# Substitutions in a Helical Minibinder for an MbtH Domain Protein

The target is a bacterial MbtH domain protein, and the binder is a 72-residue minibinder that meets it with two helices. The structures and the binding outcomes on this page are all computed; nobody has measured an affinity to check them against.

Target sequence: MDQLITQLLTGNHPVLFEPRTEDINEIKERLNQGFVFIKFTETQGGTELGVNVDGQLTRLNEGNFETNQGAIQVVGTCELNFQKVRCIADIDLSTRQGIGRIELLQEL

Starting binder sequence: QNDIILKILEKILKIIQAEMKIVEKKKAIAKKNGNTKELKILKKIHLQLEKKEWNVKQRIKERIMQLQRQQQ

A model of the two together, with the target as the first chain:
């Protein structure tokens, strides 16, 4: 198993939510359109994941995007180093920082 | 570093990045002109390009790892 994946499977890790726009409506549309970037910051050089957002599991309702207050949980999937993984990230909107982890996806 | 597959992937990445720069400029113009219909279309195109860029970057990383294994 890849060393990076093994590292990220173990415990929770600091993450940064990178919306790549400062337009609040665009940020909300990207979360609703199902693709955002989450960066694991404590790996060498950082590890940015392109996350296909799971709209059924992601929780946005405790975040206020207009006041930049509260927290959201982003849940989605990505491919990392030959592996399909689930990414789960709890993000503080005011800092865009949070805690995240990955889980291996099982084949159906 | 002389790998043909890697060179093709890097060329595709540069094309995607060039298209993204064009879309970013068009988004700025549409926003300045209040063209909300065009801006909505461009936001969707921009996100699709970022998704393509991410996927190509993953293929590049995978190819580099494969080439490193062949050298060891």
């Amino acid at each position: 198993m890849d060393q990076l994946i093994t590292q990220l499977l173990t415990g929770n890790h600091p993450v940064l939510f990178e919306p790549r726009t400062e337009d609040i409506n665009e940020i909300k549309e990207r979360l609703n359109q199902g693709f955002v970037f989450i960066k694991f910051t404590e790996t060498q050089g950082g590890t940015e994941l392109g996350v296909n957002v799971d709209g059924q599991l992601t929780r946005l309702n405790e975040g206020n995007f207009e006041t930049n207050q509260g927290a959201i949980q982003v849940v989605g999937t990505c491919e990392l180093n030959f592996q399909k993984v689930r990414c789960i990230a709890d993000i503080d909107l005011s800092t865009r920082q949070g805690i995240g982890r990955i889980e291996l996806l099982q084949e159906l | 570093q002389n790998d043909i597959i890697l060179k093709i992937l890097e060329k595709i990445l540069k094309i995607i990045q060039a298209e993204m720069k064009i879309v970013e400029k068009k988004k700025a113009i549409a926003k300045k002109n209040g063209n909300t219909k065009e801006l909505k279309i461009l936001k969707k195109i921009h996100l699709q390009l970022e998704k393509k860029e991410w996927n190509v970057k993953q293929r590049i990383k995978e190819r580099i790892m494969q080439l490193q294994r062949q050298q060891q």

The site poses a mixed chemical problem. On the target's strands, Phe35 and Phe37 offer a greasy, aromatic surface beside Leu49 and Gly50. Around it lies charge: Asp23, Glu26 and Glu29 on one side, Glu79 on another, with the basic Arg20 and Arg30 among them. A binder has to cover the aromatic patch and also answer charges of both signs.

Each round below is compared with the parent sequence, meaning the best design so far. A substitution is carried forward only if it is predicted to improve on that parent.

## K31Y + Q58D

Given K31Y + Q58D, the model would expect binding that is greatly diminished, so the parent sequence stays. In the parent, the binder's Lys31 on helix 1 has no lasting contact with the target, while Gln58 on helix 2 lies at the margin, near target Glu79 and Asn81. The variant gives no reliable pose, so its new contacts can't be read. One plausible factor is that Asp58 brings a negative charge towards the acidic Glu79, but the two substitutions are not separated here.

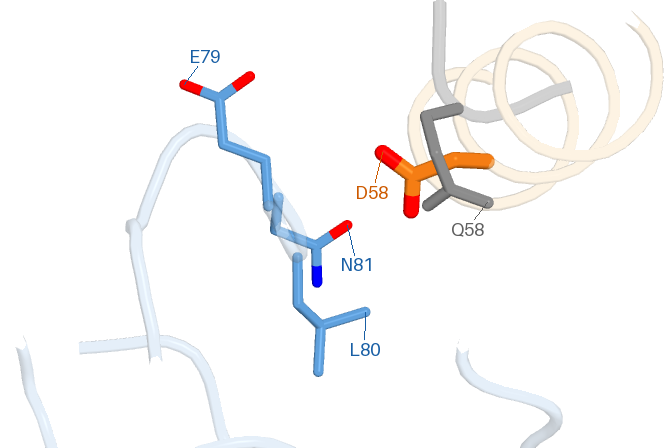
Close-up of Q58D, with the old side chain in gray, the new one in orange and target residues Glu79, Leu80 and Asn81 in blue. The close-ups each come from a single predicted structure, whose polar contacts are dashed; the discussion ignores those that don't recur across predictions.

## W54L

From what the model says, W54L likely diminishes binding, and the parent sequence is kept. Trp54 sits on the binder's helix 2 and covers the target's Phe35, Phe37, Glu48, Leu49 and Gly50. Leu54 reaches only Phe37 and Glu48. The pose also shifts: binder Lys31 gains a salt bridge with Asp23, but Leu47 leaves Arg30 and Lys51 loses its hydrogen bond to Asn52. Leucine is greasy too, but it is smaller and not aromatic, which probably leaves the patch less well covered.

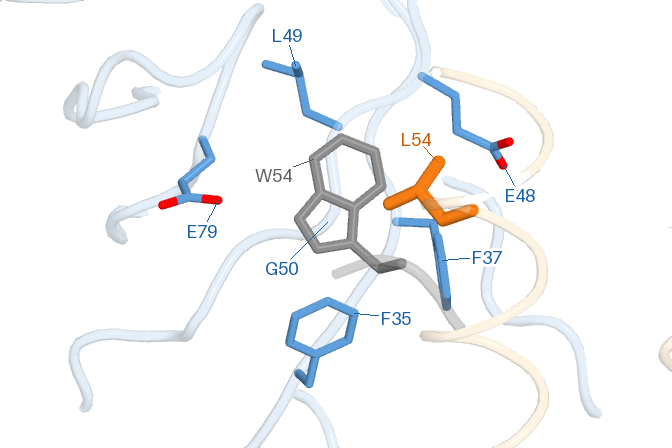
Close-up of W54L beside target residues Phe35, Phe37, Glu48, Leu49, Gly50 and Glu79.

## L47V + E53A

It is through L47V + E53A that the binder is modified, and its predicted affinity for the target falls. Neither substitution is carried forward. On helix 2, Leu47 lies against target Arg30, Gln33 and Phe35; Val47 keeps only Arg30. Glu53 has just a marginal contact with Arg20, and Ala53 has none. The shorter valine may fill the space less well, although the pair can't be split into separate effects.

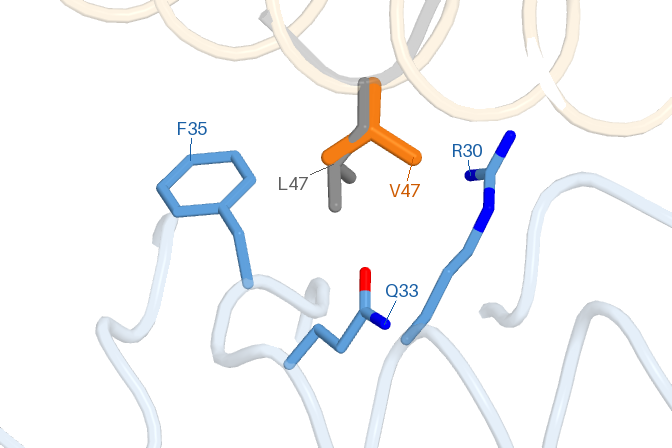
Close-up of L47V beside target residues Arg30, Gln33 and Phe35.

## W54R + R59M

If you make W54R + R59M in this binder, predicted binding to the target goes down sharply, and the parent sequence stands. Both positions are on helix 2. The parent's Trp54 covers the aromatic patch, and its Arg59 forms a salt bridge with target Glu79. No trustworthy pose comes out for the variant, so what replaces those contacts is unknown. The pair removes an aromatic ring from a greasy surface and a positive charge from beside an acid, and either loss could contribute.

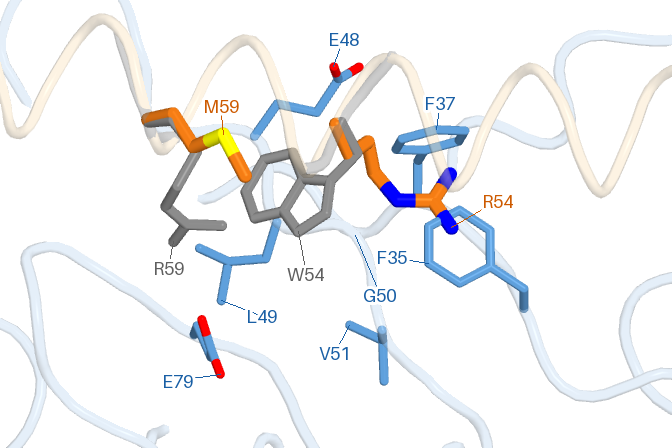
Close-up of W54R and R59M, laid onto the earlier design's pose, with target residues Phe35, Phe37, Glu48, Leu49, Gly50, Val51 and Glu79.

## K51V + R59N

K51V + R59N vs. the parent sequence: much weaker, by prediction, so the parent is unchanged. Lys51 on helix 2 rests against target Phe35 and hydrogen-bonds to Asn52, while Arg59 pairs with Glu79. Once again the model settles on no dependable pose. Valine cannot make a side-chain hydrogen bond and asparagine carries no charge, so both polar links are probably lost. This round alone can't say which matters more.

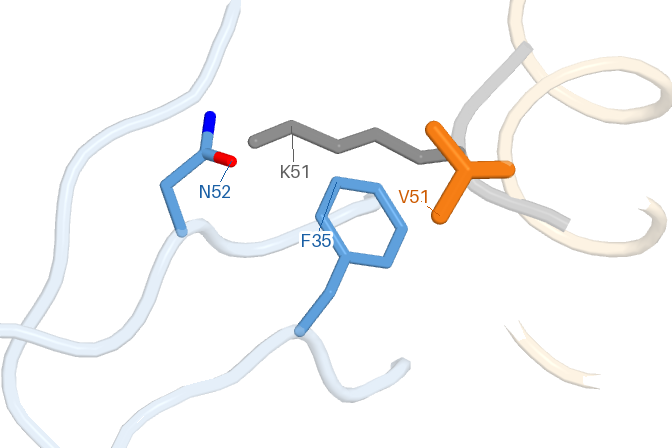
Close-up of K51V beside target residues Phe35 and Asn52.

## R59N

If R59N is introduced, the predicted verdict for binding is impairment, and Arg59 stays in the parent sequence. This is half of the previous pair, tested alone. Asn59 has no lasting contact with the target, so the salt bridge to Glu79 is gone; Lys51 also loses its hydrogen bond to Asn52. The likely reason is that neutral asparagine cannot answer the acid's charge. The drop is smaller than for the pair, which suggests that K51V does harm of its own.

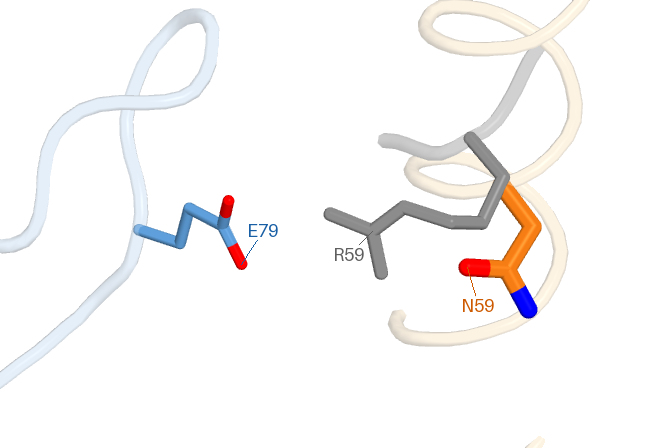
Close-up of R59N beside target residue Glu79.

## K27M + W54Y

Given K27M + W54Y, the model would expect binding that is about unaltered, and the parent sequence is retained. Lys27, on helix 1, pairs with target Glu26 but also sits near the like-charged Arg30; Met27 has no lasting contact. Tyr54 still covers Phe35, Phe37, Leu49 and Gly50, and its side chain hydrogen-bonds to the backbone of Glu79. Binder Lys43 picks up a salt bridge with Glu26. Tyrosine keeps an aromatic ring on the patch, which may be why so little changes, though one substitution could be masking the other.

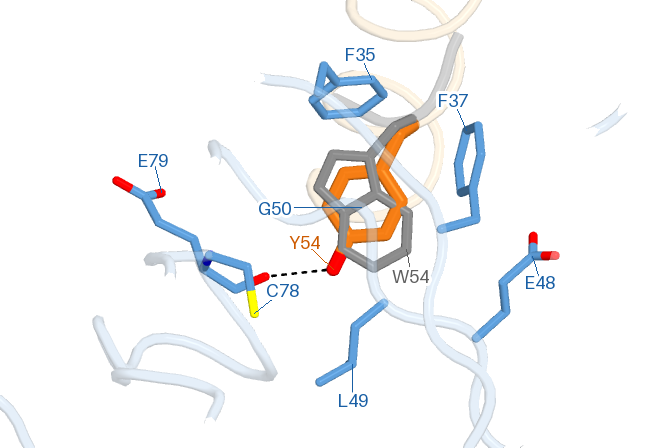
Close-up of W54Y beside target residues Phe35, Phe37, Glu48, Leu49, Gly50, Cys78 and Glu79.

## K44R + E53Q

From what the model says, K44R + E53Q likely diminishes binding, so neither is adopted. Both residues sit at the fringe of helix 2's contact surface. Lys44 is marginally in touch with target Gln33, and Arg44 loses even that. Gln53 keeps the same slight contact with Arg20 that Glu53 had, but without the negative charge that could attract it. These changes are too small to explain the result.

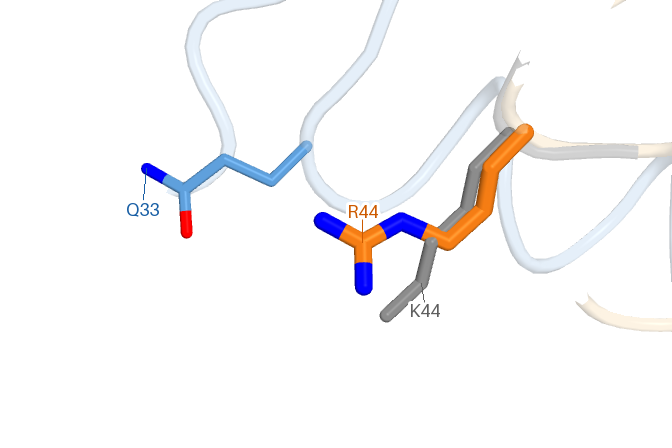
Close-up of K44R beside target residue Gln33.

## K27R

It is through K27R that the binder is modified, and its predicted affinity for the target rises. Arg27 joins the parent sequence. Its listed contacts match those of Lys27: a salt bridge with target Glu26 and an unfavorable closeness to Arg30. The only other change is that binder Glu62 no longer sits near the like-charged Glu79. That may ease some repulsion, but the contacts don't really account for the gain.

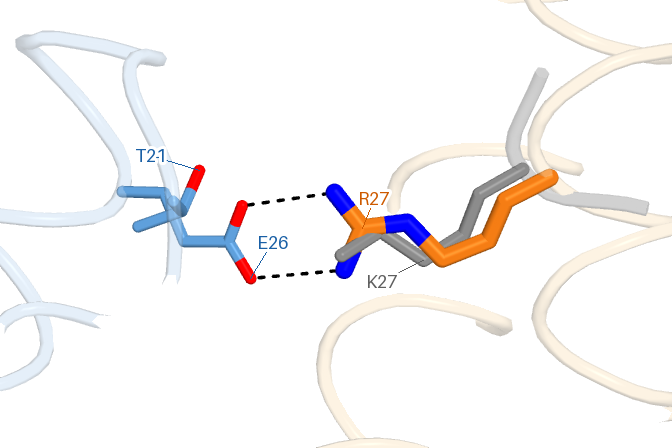
Close-up of K27R beside target residues Thr21 and Glu26.

## K43R + K51R

If you make K43R + K51R in this binder, predicted binding to the target goes up, and both enter the parent sequence. On helix 2, Lys43 pairs with target Asp23 and lies against Glu26; Arg43 keeps both contacts and adds a salt bridge with Glu29. Lys51 only rests against Phe35 in this parent, while Arg51 also hydrogen-bonds to Asn52 and to the backbone of Gly34. Elsewhere, Glu50 gains a salt bridge with Arg20 but leaves Phe37, and Lys61 now touches Phe82. Arginine can make several polar contacts at once, which probably helps, but the gain belongs to the pair.

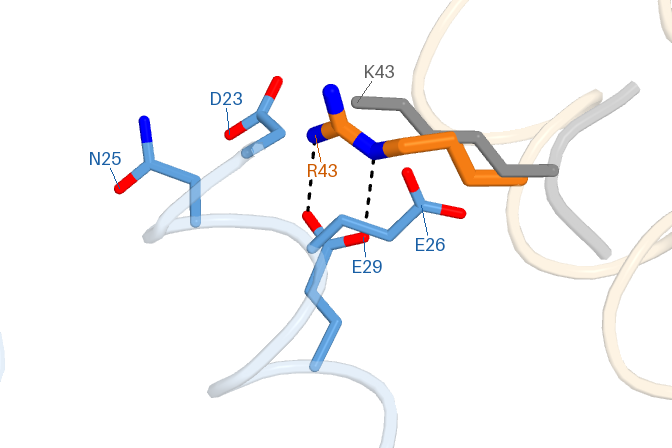
Close-up of K43R beside target residues Asp23, Asn25, Glu26 and Glu29.

## R51I + E62Q

R51I + E62Q vs. the parent sequence: much weaker, by prediction, so Arg51 and Glu62 remain. Ile51 still covers target Phe35 but drops the hydrogen bonds to Asn52 and the Gly34 backbone. Gln62, further along helix 2, stays against Phe82 and gains a hydrogen bond to Glu79, while Lys61 loses Phe82. A likely factor is that isoleucine can supply grease here but no polar side-chain contact.

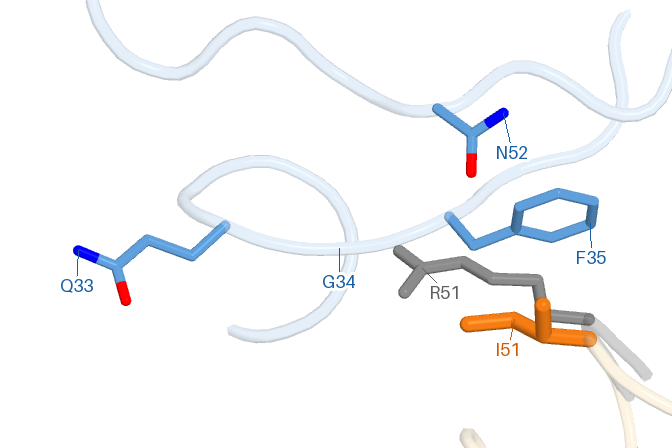
Close-up of R51I beside target residues Gln33, Gly34, Phe35 and Asn52.

## R43K + K61R

If R43K + K61R is introduced, the predicted verdict for binding is impairment, and the parent sequence holds. Lys43 keeps target Asp23 and Glu26 but gives up the salt bridge with Glu29. Arg61 trades its contact with Phe82 for a hydrogen bond to Asn81. Glu50 returns to Phe37 and loses Arg20. Weaker pairing with the acidic cluster may be part of the cause, but the share due to each substitution is unknown.

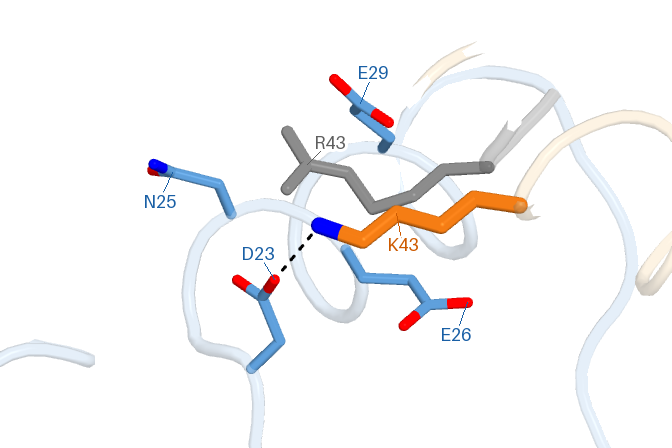
Close-up of R43K beside target residues Asp23, Asn25, Glu26 and Glu29.

## R59Y

Given R59Y, the model would expect binding that is diminished, so Arg59 is kept. Tyr59 finds no lasting contact, and the salt bridge with target Glu79 disappears. Binder Glu62 now lies close to Glu79, acid near acid, and Lys61 leaves Phe82; Glu50 does gain contact with Phe37. As with asparagine, the likely problem is that tyrosine has no positive charge to offer Glu79.

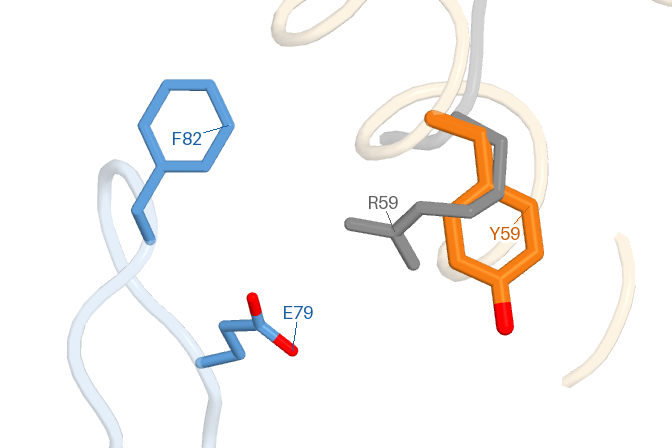
Close-up of R59Y beside target residues Glu79 and Phe82.

## W54H + E62I

From what the model says, W54H + E62I likely diminishes binding by a wide margin, and the parent sequence is unchanged. His54 touches target Phe37, Leu49 and Gly50 and hydrogen-bonds to the Gly50 backbone, but loses Phe35 and Glu48. Ile62 keeps Phe82 and adds Asn81. Elsewhere, Arg59 loses its salt bridge with Glu79, and Arg51 its bond to the Gly34 backbone. Histidine's smaller, more polar ring probably covers the greasy patch less well, though E62I may contribute too.

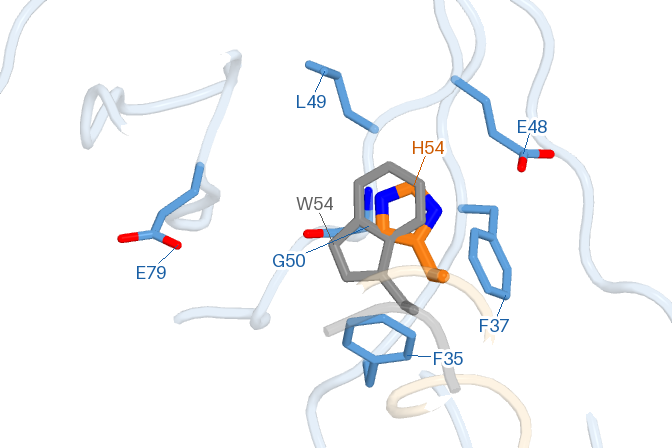
Close-up of W54H beside target residues Phe35, Phe37, Glu48, Leu49, Gly50 and Glu79.

## W54Q

It is through W54Q that the binder is modified, and its predicted affinity for the target falls steeply. Trp54 stays. Gln54 touches only target Phe37 and Gly50, plus a hydrogen bond to the Glu48 backbone. Gln58 and Met65 gain contacts with Glu79 and Asn81, but Glu50 loses its salt bridge with Arg20. With no partner substitution to share the blame, the likely reason is that a polar, non-aromatic chain is a poor cover for the phenylalanines.

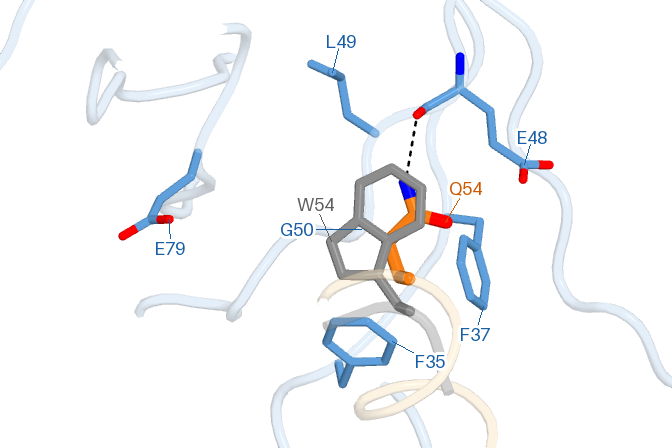
Close-up of W54Q beside target residues Phe35, Phe37, Glu48, Leu49, Gly50 and Glu79.

## L47F

If you make L47F in this binder, predicted binding to the target goes down sharply, and Leu47 is retained. Phe47 touches target Gln33 and Phe35 but leaves Arg30. Around it, Glu50 loses Arg20, Arg51 loses the Gly34 backbone and Lys61 loses Phe82, despite new contacts from Glu50 to Phe37 and from Gln66 to Phe82. The larger ring may be too bulky here, disturbing its neighbors.

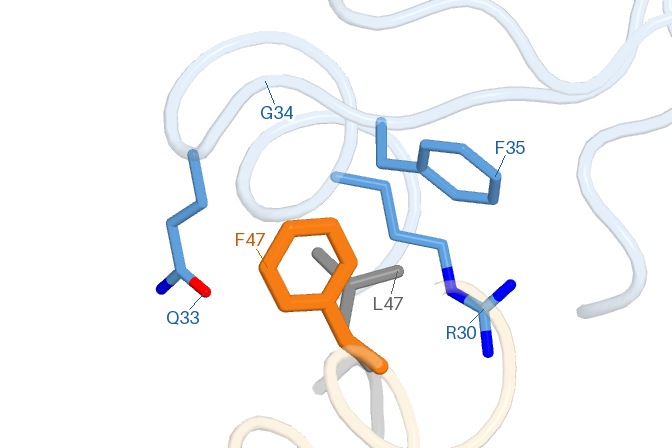
Close-up of L47F beside target residues Arg30, Gln33, Gly34 and Phe35.

## The resulting design

The best design carries K27R + K43R + K51R and is predicted to bind far better than the starting sequence.

Best binder sequence: QNDIILKILEKILKIIQAEMKIVEKKRAIAKKNGNTKELKILRKIHLQLERKEWNVKQRIKERIMQLQRQQQ

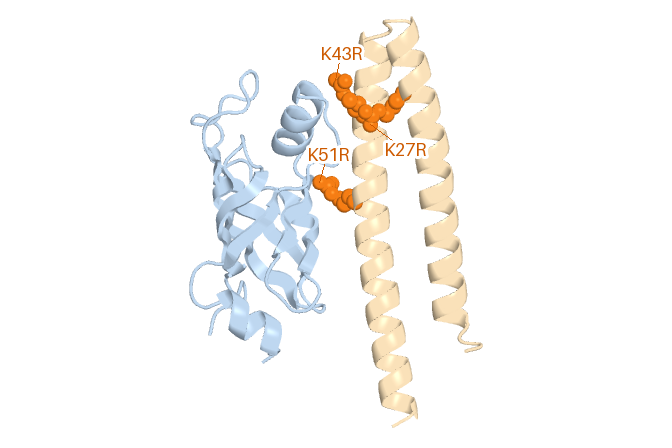
The whole complex, with the target in pale blue, the binder in pale orange and the side chains that differ from the start shown as orange spheres.

## What this target wants from a binder

The predictions favor a large aromatic side chain at binder position 54, over target Phe35 and Phe37. Tryptophan is the safest choice; tyrosine looks tolerable, though it was only seen alongside K27M. Leucine and glutamine are each predicted to weaken binding on their own, and arginine and histidine did poorly in pairs.

Position 59 needs a positive charge for target Glu79: neutral asparagine and tyrosine each cost predicted affinity alone. Position 47 favors leucine. Phenylalanine is predicted to be much worse, and valine also fell short, though together with E53A.

Arginine is favored at 27, facing Glu26, and apparently at 43, facing Asp23, Glu26 and Glu29, and at 51, where it can cover Phe35 and still reach polar partners. The evidence for 43 and 51 comes from paired substitutions. Greasy replacements at 51 are best avoided, since both pairs containing one did badly.

Positions 31, 44, 53, 58, 61 and 62 changed only in combination, so their own preferences remain open.